Designing a minibinder against a MarR family regulator

The target is a DNA-binding transcriptional regulator of the MarR family, from Saccharopolyspora. The binder is a 90-residue miniprotein.

Target sequence: MVVKIDSPLPPEQLGPRLAEIYAVLGPLYRRATRVVENESPHTGLSVGVRTVLELLVRTGTAETVPQIARTLGLSRQFVQRMVNDALEQGFVVLKRNPAHRRSSLVELTEPGQTAIRTVQGSEHEVLGHVDGDLTDAEIATTLRVLRRMLAAVNEIDV

Starting binder: SISLETVELVKRELEEHFSDLKDRIKSAKEEGNDDAEDMAKKALAELKSKSKALKEAQEAGDEKATTEITIIIIFLFFKYDYIFDYKYPR

Predicted complex (target, then binder):
């Protein structure tokens, strides 16, 4: 079998090669989330709380717990716990829902928005100190591959 | 096929998962959380079964089986990481 250096991999070769990428992504994600959890006593931002707050930043709107849970694909019970933790830290407030008297809207506070931006800024600073032989071309190629993998997974969701 | 470097990475990640799952079983027993205990025991048994199959495939020199079993283990890591991060958090 002869494969050109610049030609697309056939499916029987592509599958195992992409699996090698997954083998690295797992530990990378697991270690990154452990760092977030280890810092949470100081930041107030566990992985779960952070996930909820980042959604609220992204939407720019106050949301009910069921809405947040549906959007994130998480149980209402789990999201309620994360919202309770965020309330305790002052990162969100509950607002009256004019459409439904018994449901509350979860709204991001200025301290909550600041907490997210501060942690993201600190992470950007730390990432700048990864050992420095990586080139822009290597990063761009990696992003292209990862975005293709993400798109393929999103198609499965239908 | 999958590189030897990746197979060795997966074997190291298996050991980390074994240790974590044993700790989860102990904690679930202490808390009386039968569902978490059962799930952690199931995960440990499945990963140990695949670890044994991987070792046997490598000893036999069966590169196809080694690749297939390694890929199965990689995706079992994602499955059980999701379950324990979001369904049975500590």
């Amino acid at each position: 079998m002869v494969v050109k250096i610049d030609s697309p991999l056939p499916p029987e070769q592509l599958g195992p090669r992409l699996a090698e990428i997954y083998a690295v992504l797992g530990p990378l994600y697991r270690r990154a989330t452990r760092v977030v959890e280890n810092e949470s006593p100081h930041t107030g931002l566990s992985v779960g709380v952070r996930t909820v707050l980042e959604l609220l930043v992204r939407t720019g709107t106050a949301e009910t717990v069921p809405q947040i849970a549906r959007t994130l694909g998480l149980s209402r019970q789990f999201v309620q716990r994360m919202v309770n933790d965020a309330l305790e830290q002052g990162f969100v407030v509950l607002k009256r829902n004019p459409a439904h008297r018994r449901s509350s809207l979860v709204e991001l506070t200025e301290p909550g928005q600041t907490a997210i931006r501060t942690v993201q800024g600190s992470e950007h600073e730390v990432l700048g100190h990864v050992d420095g032989d990586l080139t822009d071309a290597e990063i761009a190629t990696t992003l292209r591959v990862l975005r293709r993998m993400l798109a393929a997974v999103n198609e499965i969701d239908v | 096929s999958i590189s030897l470097e990746t197979v060795e990475l997966v074997k190291r990640e298996l050991e980390e998962h074994f240790s974590d799952l044993k700790d989860r079983i102990k904690s679930a027993k202490e808390e009386g959380n039968d569902d978490a205990e059962d799930m952690a025991k199931k995960a440990l048994a499945e990963l140990k079964s695949k670890s044994k199959a991987l070792k046997e495939a490598q000893e036999a020199g069966d590169e196809k089986a080694t690749t297939e079993i390694t890929i199965i283990i990689i995706f079992l890591f994602f499955k059980y990481d999701y379950i324990f991060d979001y369904k049975y958090p500590r």

The site runs along a target helix from Pro16 to Arg34, with Val47, Leu74 and the target's Phe78 near one end. The binder approaches with its N-terminal loop and its first and third helices. Every structure here is predicted, and every verdict on binding is computed from those structures rather than measured. Each round makes substitutions in the current lead, the best design so far, and is compared with it.

In round one, introducing I2Y into the binder decreases its predicted affinity. The tyrosine, in the N-terminal loop, rests against the target's Pro16 and Glu20 just as isoleucine does. However, the binder's Ser3 loses its hydrogen bonds to Glu20, and its Leu9 leaves the target's Ala23. The larger ring may unsettle the loop without gaining anything in return.

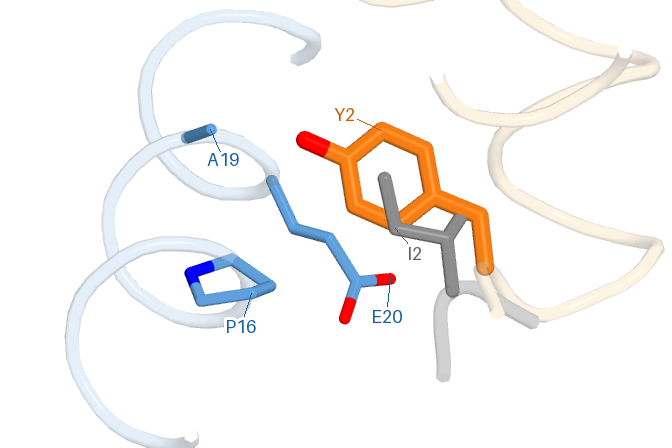
I2Y beside the target's Pro16, Ala19 and Glu20, with the old side chain gray, the new one orange and target residues blue. The close-ups each come from a single predicted structure, whose polar contacts are dashed; the discussion ignores those that don't recur across predictions.

If you make L9W, E16D and Y86E together in round two, predicted binding drops sharply, and the model finds no reliable way to dock the binder. In the lead, Leu9 touches the target's Ala23 and Val24, Glu16 pairs with its Arg30, Arg31 and Arg34, and Tyr86 lies against its Leu74 and Phe78. Crowding at position 9 or a charge against nonpolar surface at 86 could be responsible, but the effects can't be separated.

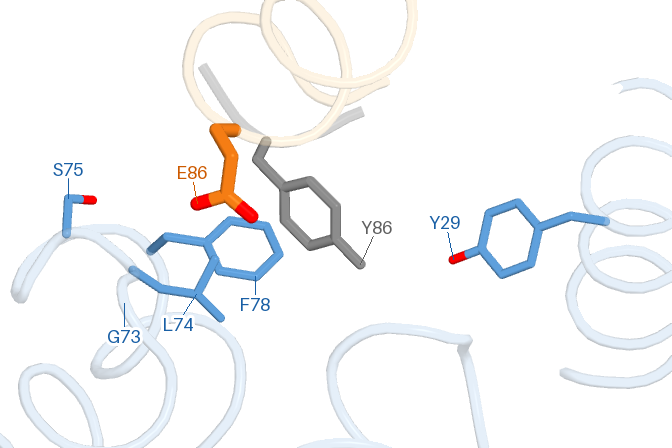
Y86E laid onto the earlier design's pose, near the target's Tyr29, Gly73, Leu74, Ser75 and Phe78.

Round three brings L9A, E13L and D85H, and the binder is expected to be a much looser partner. Again no convincing pose emerges. Alanine shortens the side chain facing the target's Ala23 and Val24, leucine removes an acid next to its Pro27, and histidine replaces an aspartate that only grazes its Tyr29 and Phe78. Any of these could contribute.

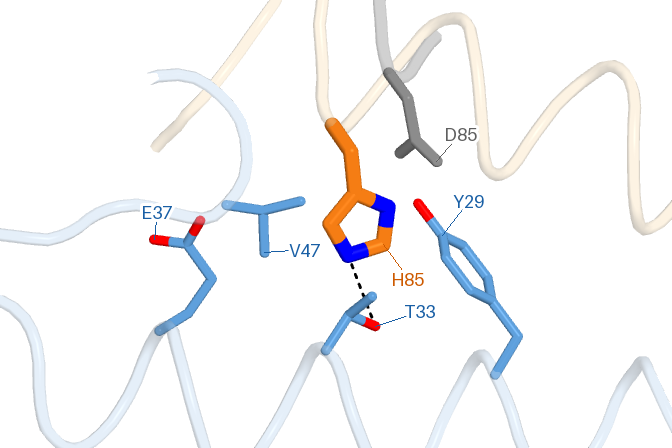
D85H with the target's Tyr29, Thr33, Glu37 and Val47.

Round four's variant, with I2Y, D81Q and D85L, shows a predicted gain in affinity. Tyr2 now reaches the target's Ala19 as well as Pro16 and Glu20. On the third helix, Gln81 gives up aspartate's salt bridge to Arg30, instead lying along Tyr29 and Arg30 and hydrogen bonding to Thr33. Leu85 settles against the target's Tyr29, Thr33 and Val47, a largely nonpolar patch that should suit leucine better than an acid. The binder's Glu13 also picks up a salt bridge to Arg30, while its Asp20 loses one. Since I2Y alone is unfavorable, the third helix is the likelier source of the gain. All three substitutions carry forward.

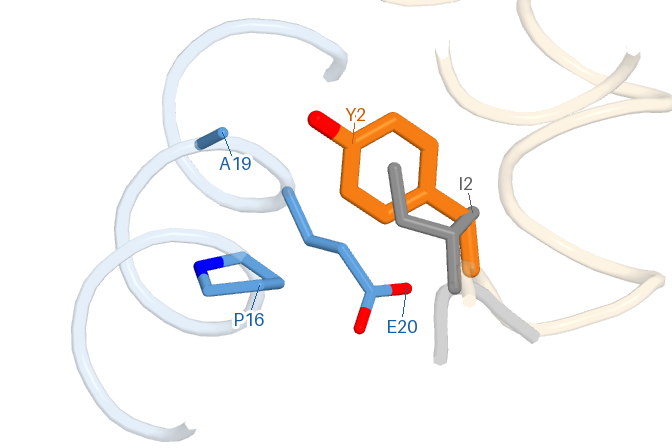
I2Y with the target's Pro16, Ala19 and Glu20.

Given Y86F in round five, the variant is expected to roughly equal the current lead. Phenylalanine keeps tyrosine's contacts with the target's Leu74 and Phe78 and adds Val47. The hydroxyl seems dispensable, but removing it brings no clear benefit, so the lead keeps Tyr86.

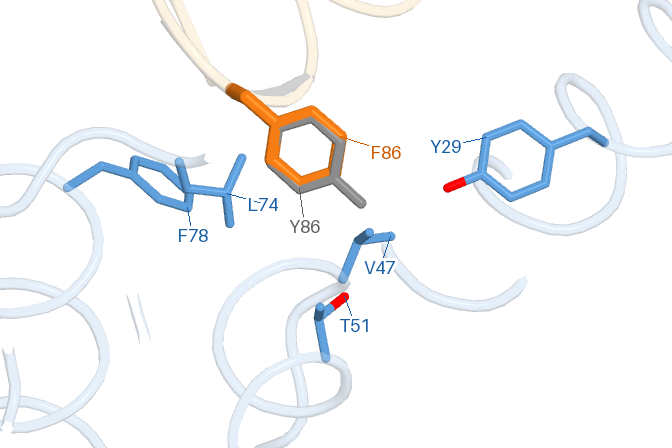
Y86F among the target's Tyr29, Val47, Thr51, Leu74 and Phe78.

Introducing F78Y in round six greatly decreases predicted affinity. The binder's Phe78 sits against the target's Tyr22, Leu25 and Gly26, where glycine's lack of a side chain lets a ring come close to the helix. Tyrosine hydrogen bonds to the backbone of Tyr22 and Gly26, but it stops packing against Tyr22 and Leu25, and the binder's Phe75 also loses Tyr22. The new hydrogen bonds apparently cannot repay the lost nonpolar fit.

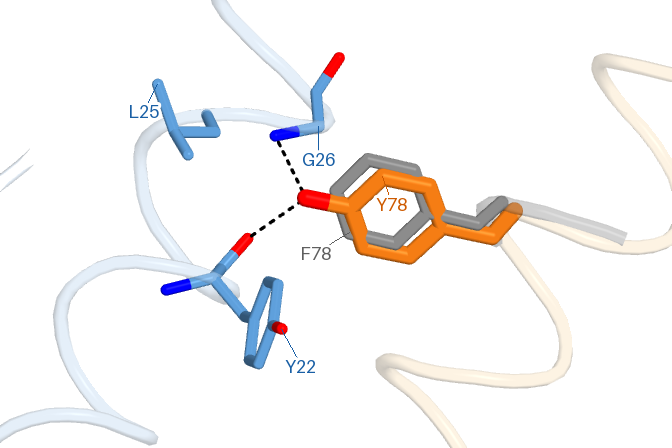
F78Y with the target's Tyr22, Leu25 and Gly26.

If you make Y2R, D20E and I74V in round seven, modelled binding falls steeply. Arg2 abandons the target's Pro16, Ala19 and Glu20 and ends up beside its Arg17, a like charge. The binder's Ser3 and Thr6 lose their hydrogen bonds to the target's Glu20. Meanwhile, the binder's new Glu20 gains a salt bridge to Arg30, and Val74 keeps isoleucine's contacts with Tyr22 and Ala23. The disrupted N-terminus is the most plausible cause, though it isn't tested alone.

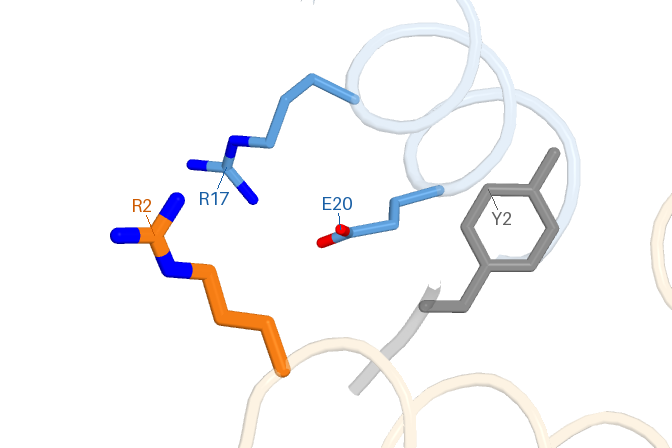
Y2R near the target's Arg17 and Glu20, with the old binder laid onto the new pose.

With D20S in round eight, the binder is predicted to be a looser partner. At this first-helix position, aspartate and serine both only brush the target's Arg30, so direct contacts don't explain the drop. A negative charge may help near the target's arginines even without a close pairing.

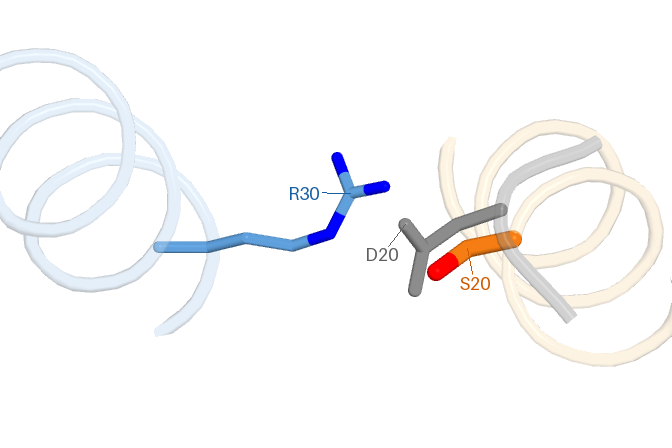
D20S beside the target's Arg30.

Round nine's variant, Q81R with L85F, shows a large predicted loss, with no dependable pose. Arginine replaces the glutamine that hydrogen bonds to the target's Thr33, and would put positive charge near Arg30. Phenylalanine may be too bulky for leucine's place against Tyr29, Thr33 and Val47. Either could be the problem.

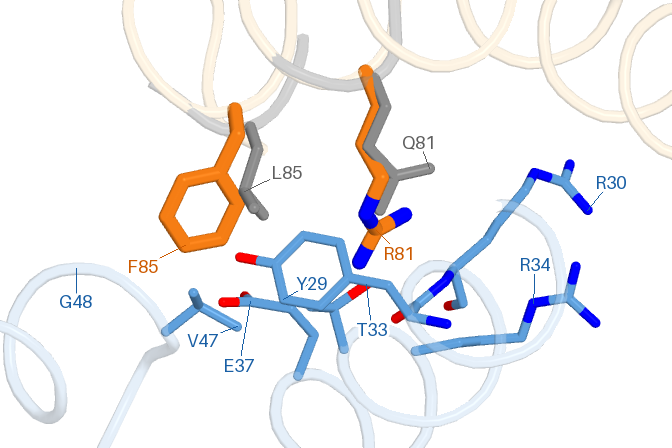
Q81R and L85F laid onto the earlier design's pose, with the target's Tyr29, Arg30, Thr33, Arg34, Glu37, Val47 and Gly48.

Given Y2I, K22E and Q81D in round ten, the variant is expected to bind about as well as the current lead, which stays. Ile2 gives up the target's Ala19, Asp81 trades the Tyr29 and Thr33 contacts for a salt bridge to Arg30, and binder position 22 makes no lasting contact either way. This undoes two of round four's substitutions at no evident cost, which suggests that Leu85 supplies much of that gain, although K22E clouds the comparison.

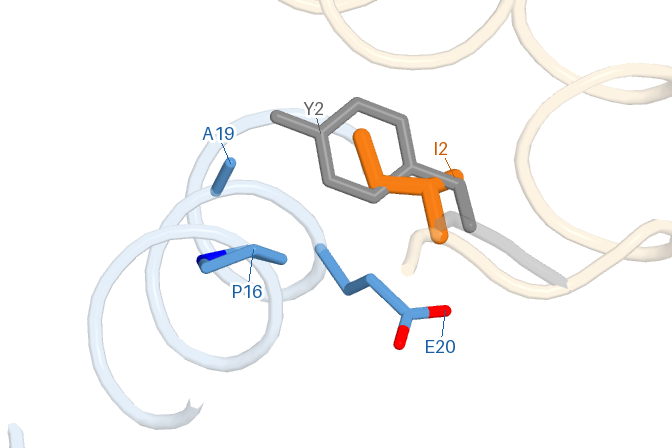
Y2I with the target's Pro16, Ala19 and Glu20.

Introducing H17W in round eleven increases predicted affinity. Both residues lean from the first helix onto the target's Arg30, but tryptophan offers a broader, electron-rich ring, generally a good partner for arginine. The binder's Asp20 also regains its salt bridge to Arg30. Together these seem to outweigh the loss of Leu9's contact with the target's Val24 and of a backbone hydrogen bond between the binder's Glu16 and Arg30. Trp17 joins the lead.

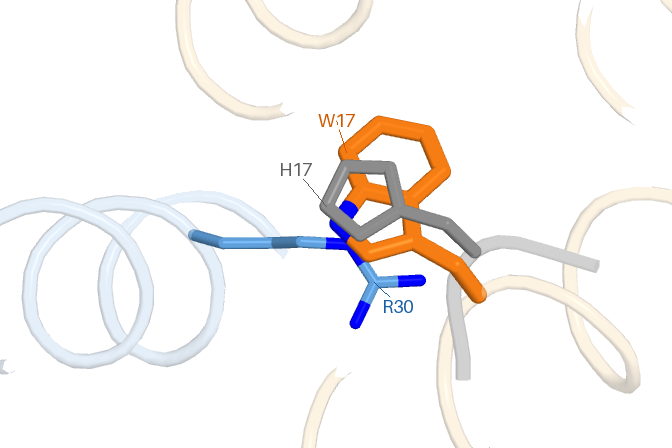
H17W beside the target's Arg30.

If you make E16P and Q81E in round twelve, computed binding goes down heavily. Glu81 keeps glutamine's contacts with the target's Tyr29, Arg30 and Thr33. Proline, however, gives up the salt bridge to Arg34 and is likely to distort the first helix. The binder's Asp20 takes over Arg34, but farther away its Tyr2 loses the target's Pro16, its Ser3 loses a backbone hydrogen bond to Glu20, and its Phe75 leaves Tyr22. That points toward the proline without proving it.

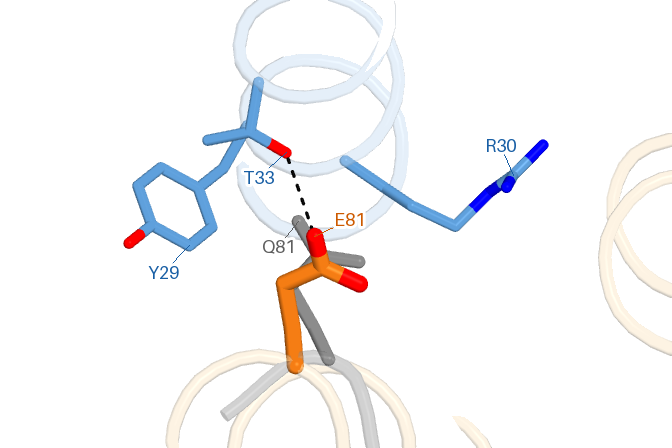
Q81E with the target's Tyr29, Arg30 and Thr33.

With E13R in round thirteen, the binder is predicted to be a far looser partner, and it no longer docks convincingly. In the lead, Glu13 rests on the target's Pro27 and forms salt bridges with Arg30 and Arg31. Reversing the charge presumably turns that attraction into repulsion.

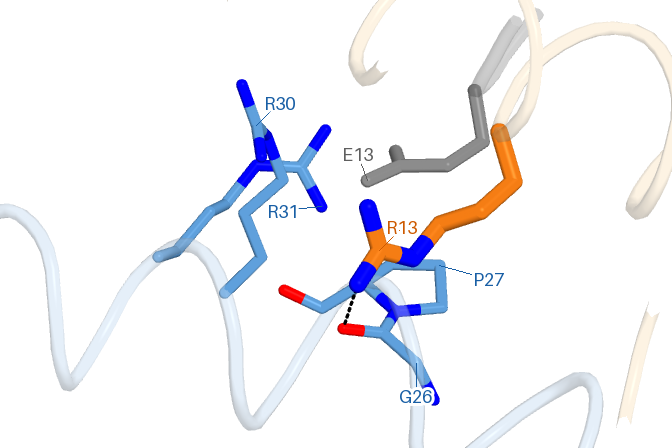
E13R with the target's Gly26, Pro27, Arg30 and Arg31.

Round fourteen's variant, E13M with I74R, shows a severe predicted loss and no trustworthy pose. Methionine cannot make Glu13's salt bridges, and arginine puts a long, charged side chain where the binder's Ile74 meets the target's Tyr22 and Ala23. Both are plausible causes. Every variant lacking Glu13 fares badly, but only E13R tests that position alone.

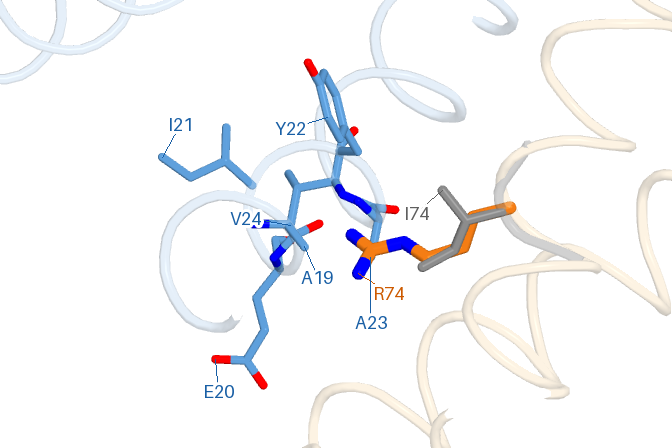
I74R laid onto the earlier design's pose, beside the target's Ala19, Glu20, Ile21, Tyr22, Ala23 and Val24.

Given E16D and Y86F in round fifteen, the variant is expected to surpass the current lead. Where the lead's Glu16 pairs only with the target's Arg34, the shorter aspartate engages Arg30, Arg31 and Arg34. Phe86 again adds Val47 to its contacts with the target's Leu74 and Phe78, and the binder's Pro89 now touches that Phe78 too. Y86F alone is neutral on an earlier lead, so a better-placed acid is an appealing explanation, though the pair may work together. It also suggests that E16D is not the main trouble in round two. Both substitutions carry forward.

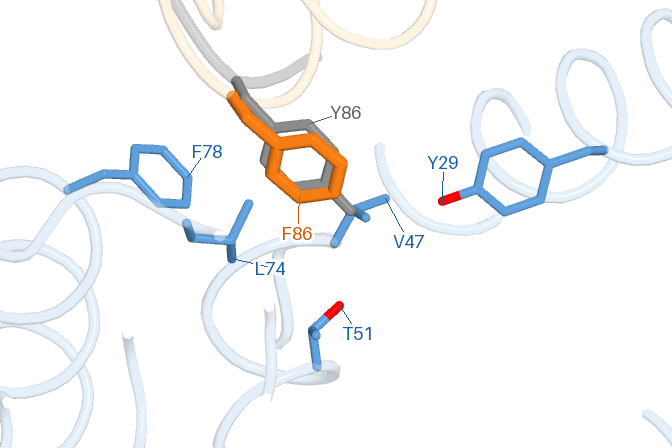
Y86F with the target's Tyr29, Val47, Thr51, Leu74 and Phe78.

Introducing F78H in round sixteen decreases predicted affinity. The smaller, more polar ring still touches the target's Tyr22 but loses Leu25 and Gly26, and the binder's Phe75 slips off Tyr22. Taken with F78Y, this suggests the spot prefers phenylalanine's size and wholly nonpolar ring.

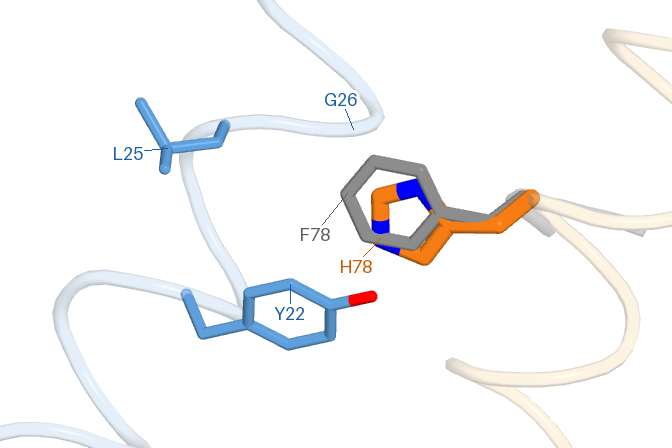
F78H with the target's Tyr22, Leu25 and Gly26.

If you make L9I in round seventeen, predicted binding stays about where it is. By now the binder's Leu9 only skims the target's Ala23, Val24 and Pro27, and isoleucine likewise skims Ala23 and Val24. Swapping similar side chains at so light a contact seems to matter little, and the lead keeps leucine.

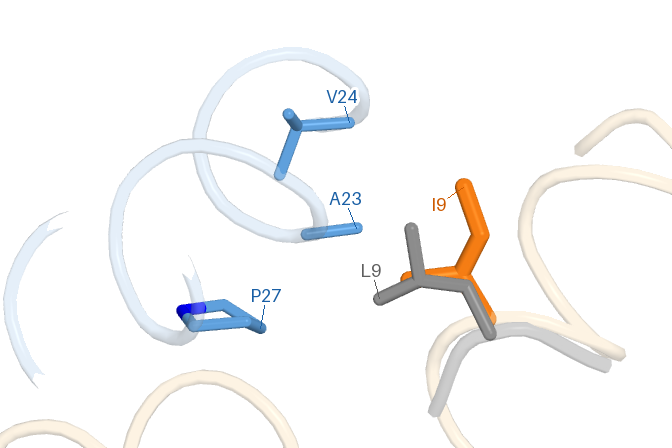
L9I near the target's Ala23, Val24 and Pro27.

The best design overall is the one from round fifteen, carrying I2Y, E16D, H17W, D81Q, D85L and Y86F. It is predicted to bind far better than the starting design, with a confidently modelled interface.

Final binder: SYSLETVELVKRELEDWFSDLKDRIKSAKEEGNDDAEDMAKKALAELKSKSKALKEAQEAGDEKATTEITIIIIFLFFKYQYIFLFKYPR

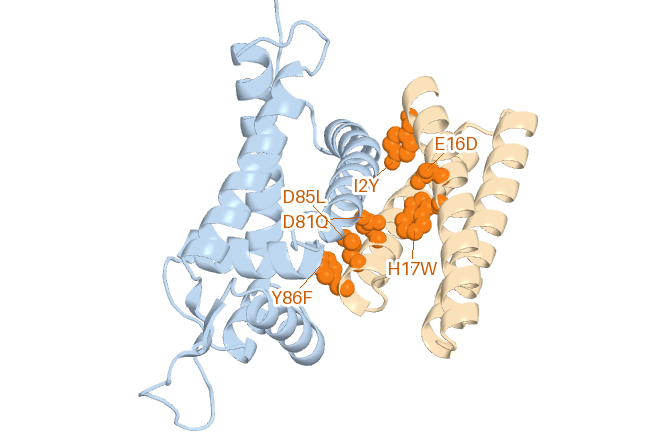
The whole final complex, with the target pale blue, the binder pale orange and side chains that differ from the start as orange spheres.

For this target, the predictions favor a first helix that presents acids to Arg30, Arg31 and Arg34: glutamate at binder position 13 and aspartates at 16 and 20, with tryptophan at 17 lying against Arg30. They favor a mostly nonpolar face on the third helix. The binder's Phe78 fits against the target's Tyr22, Leu25 and Gly26, flanked by the binder's Ile74 and Phe75. Leucine at 85 covers the target's Tyr29, Thr33 and Val47, and an aromatic ring at 86 meets its Leu74 and Phe78. At the N-terminus, the binder's Ser3 and Thr6 should keep their hydrogen bonds to the target's Glu20. There is some latitude for glutamine or aspartate at 81, leucine or isoleucine at 9, and tyrosine or isoleucine at 2, depending on the rest of the design.

The clearest things to avoid, by these predictions, are a positive charge at binder position 13, a more polar ring at 78 and serine in place of the acid at 20. Arginine at 2, 74 or 81, proline at 16 and glutamate at 86 also look risky, though each appears only alongside other substitutions.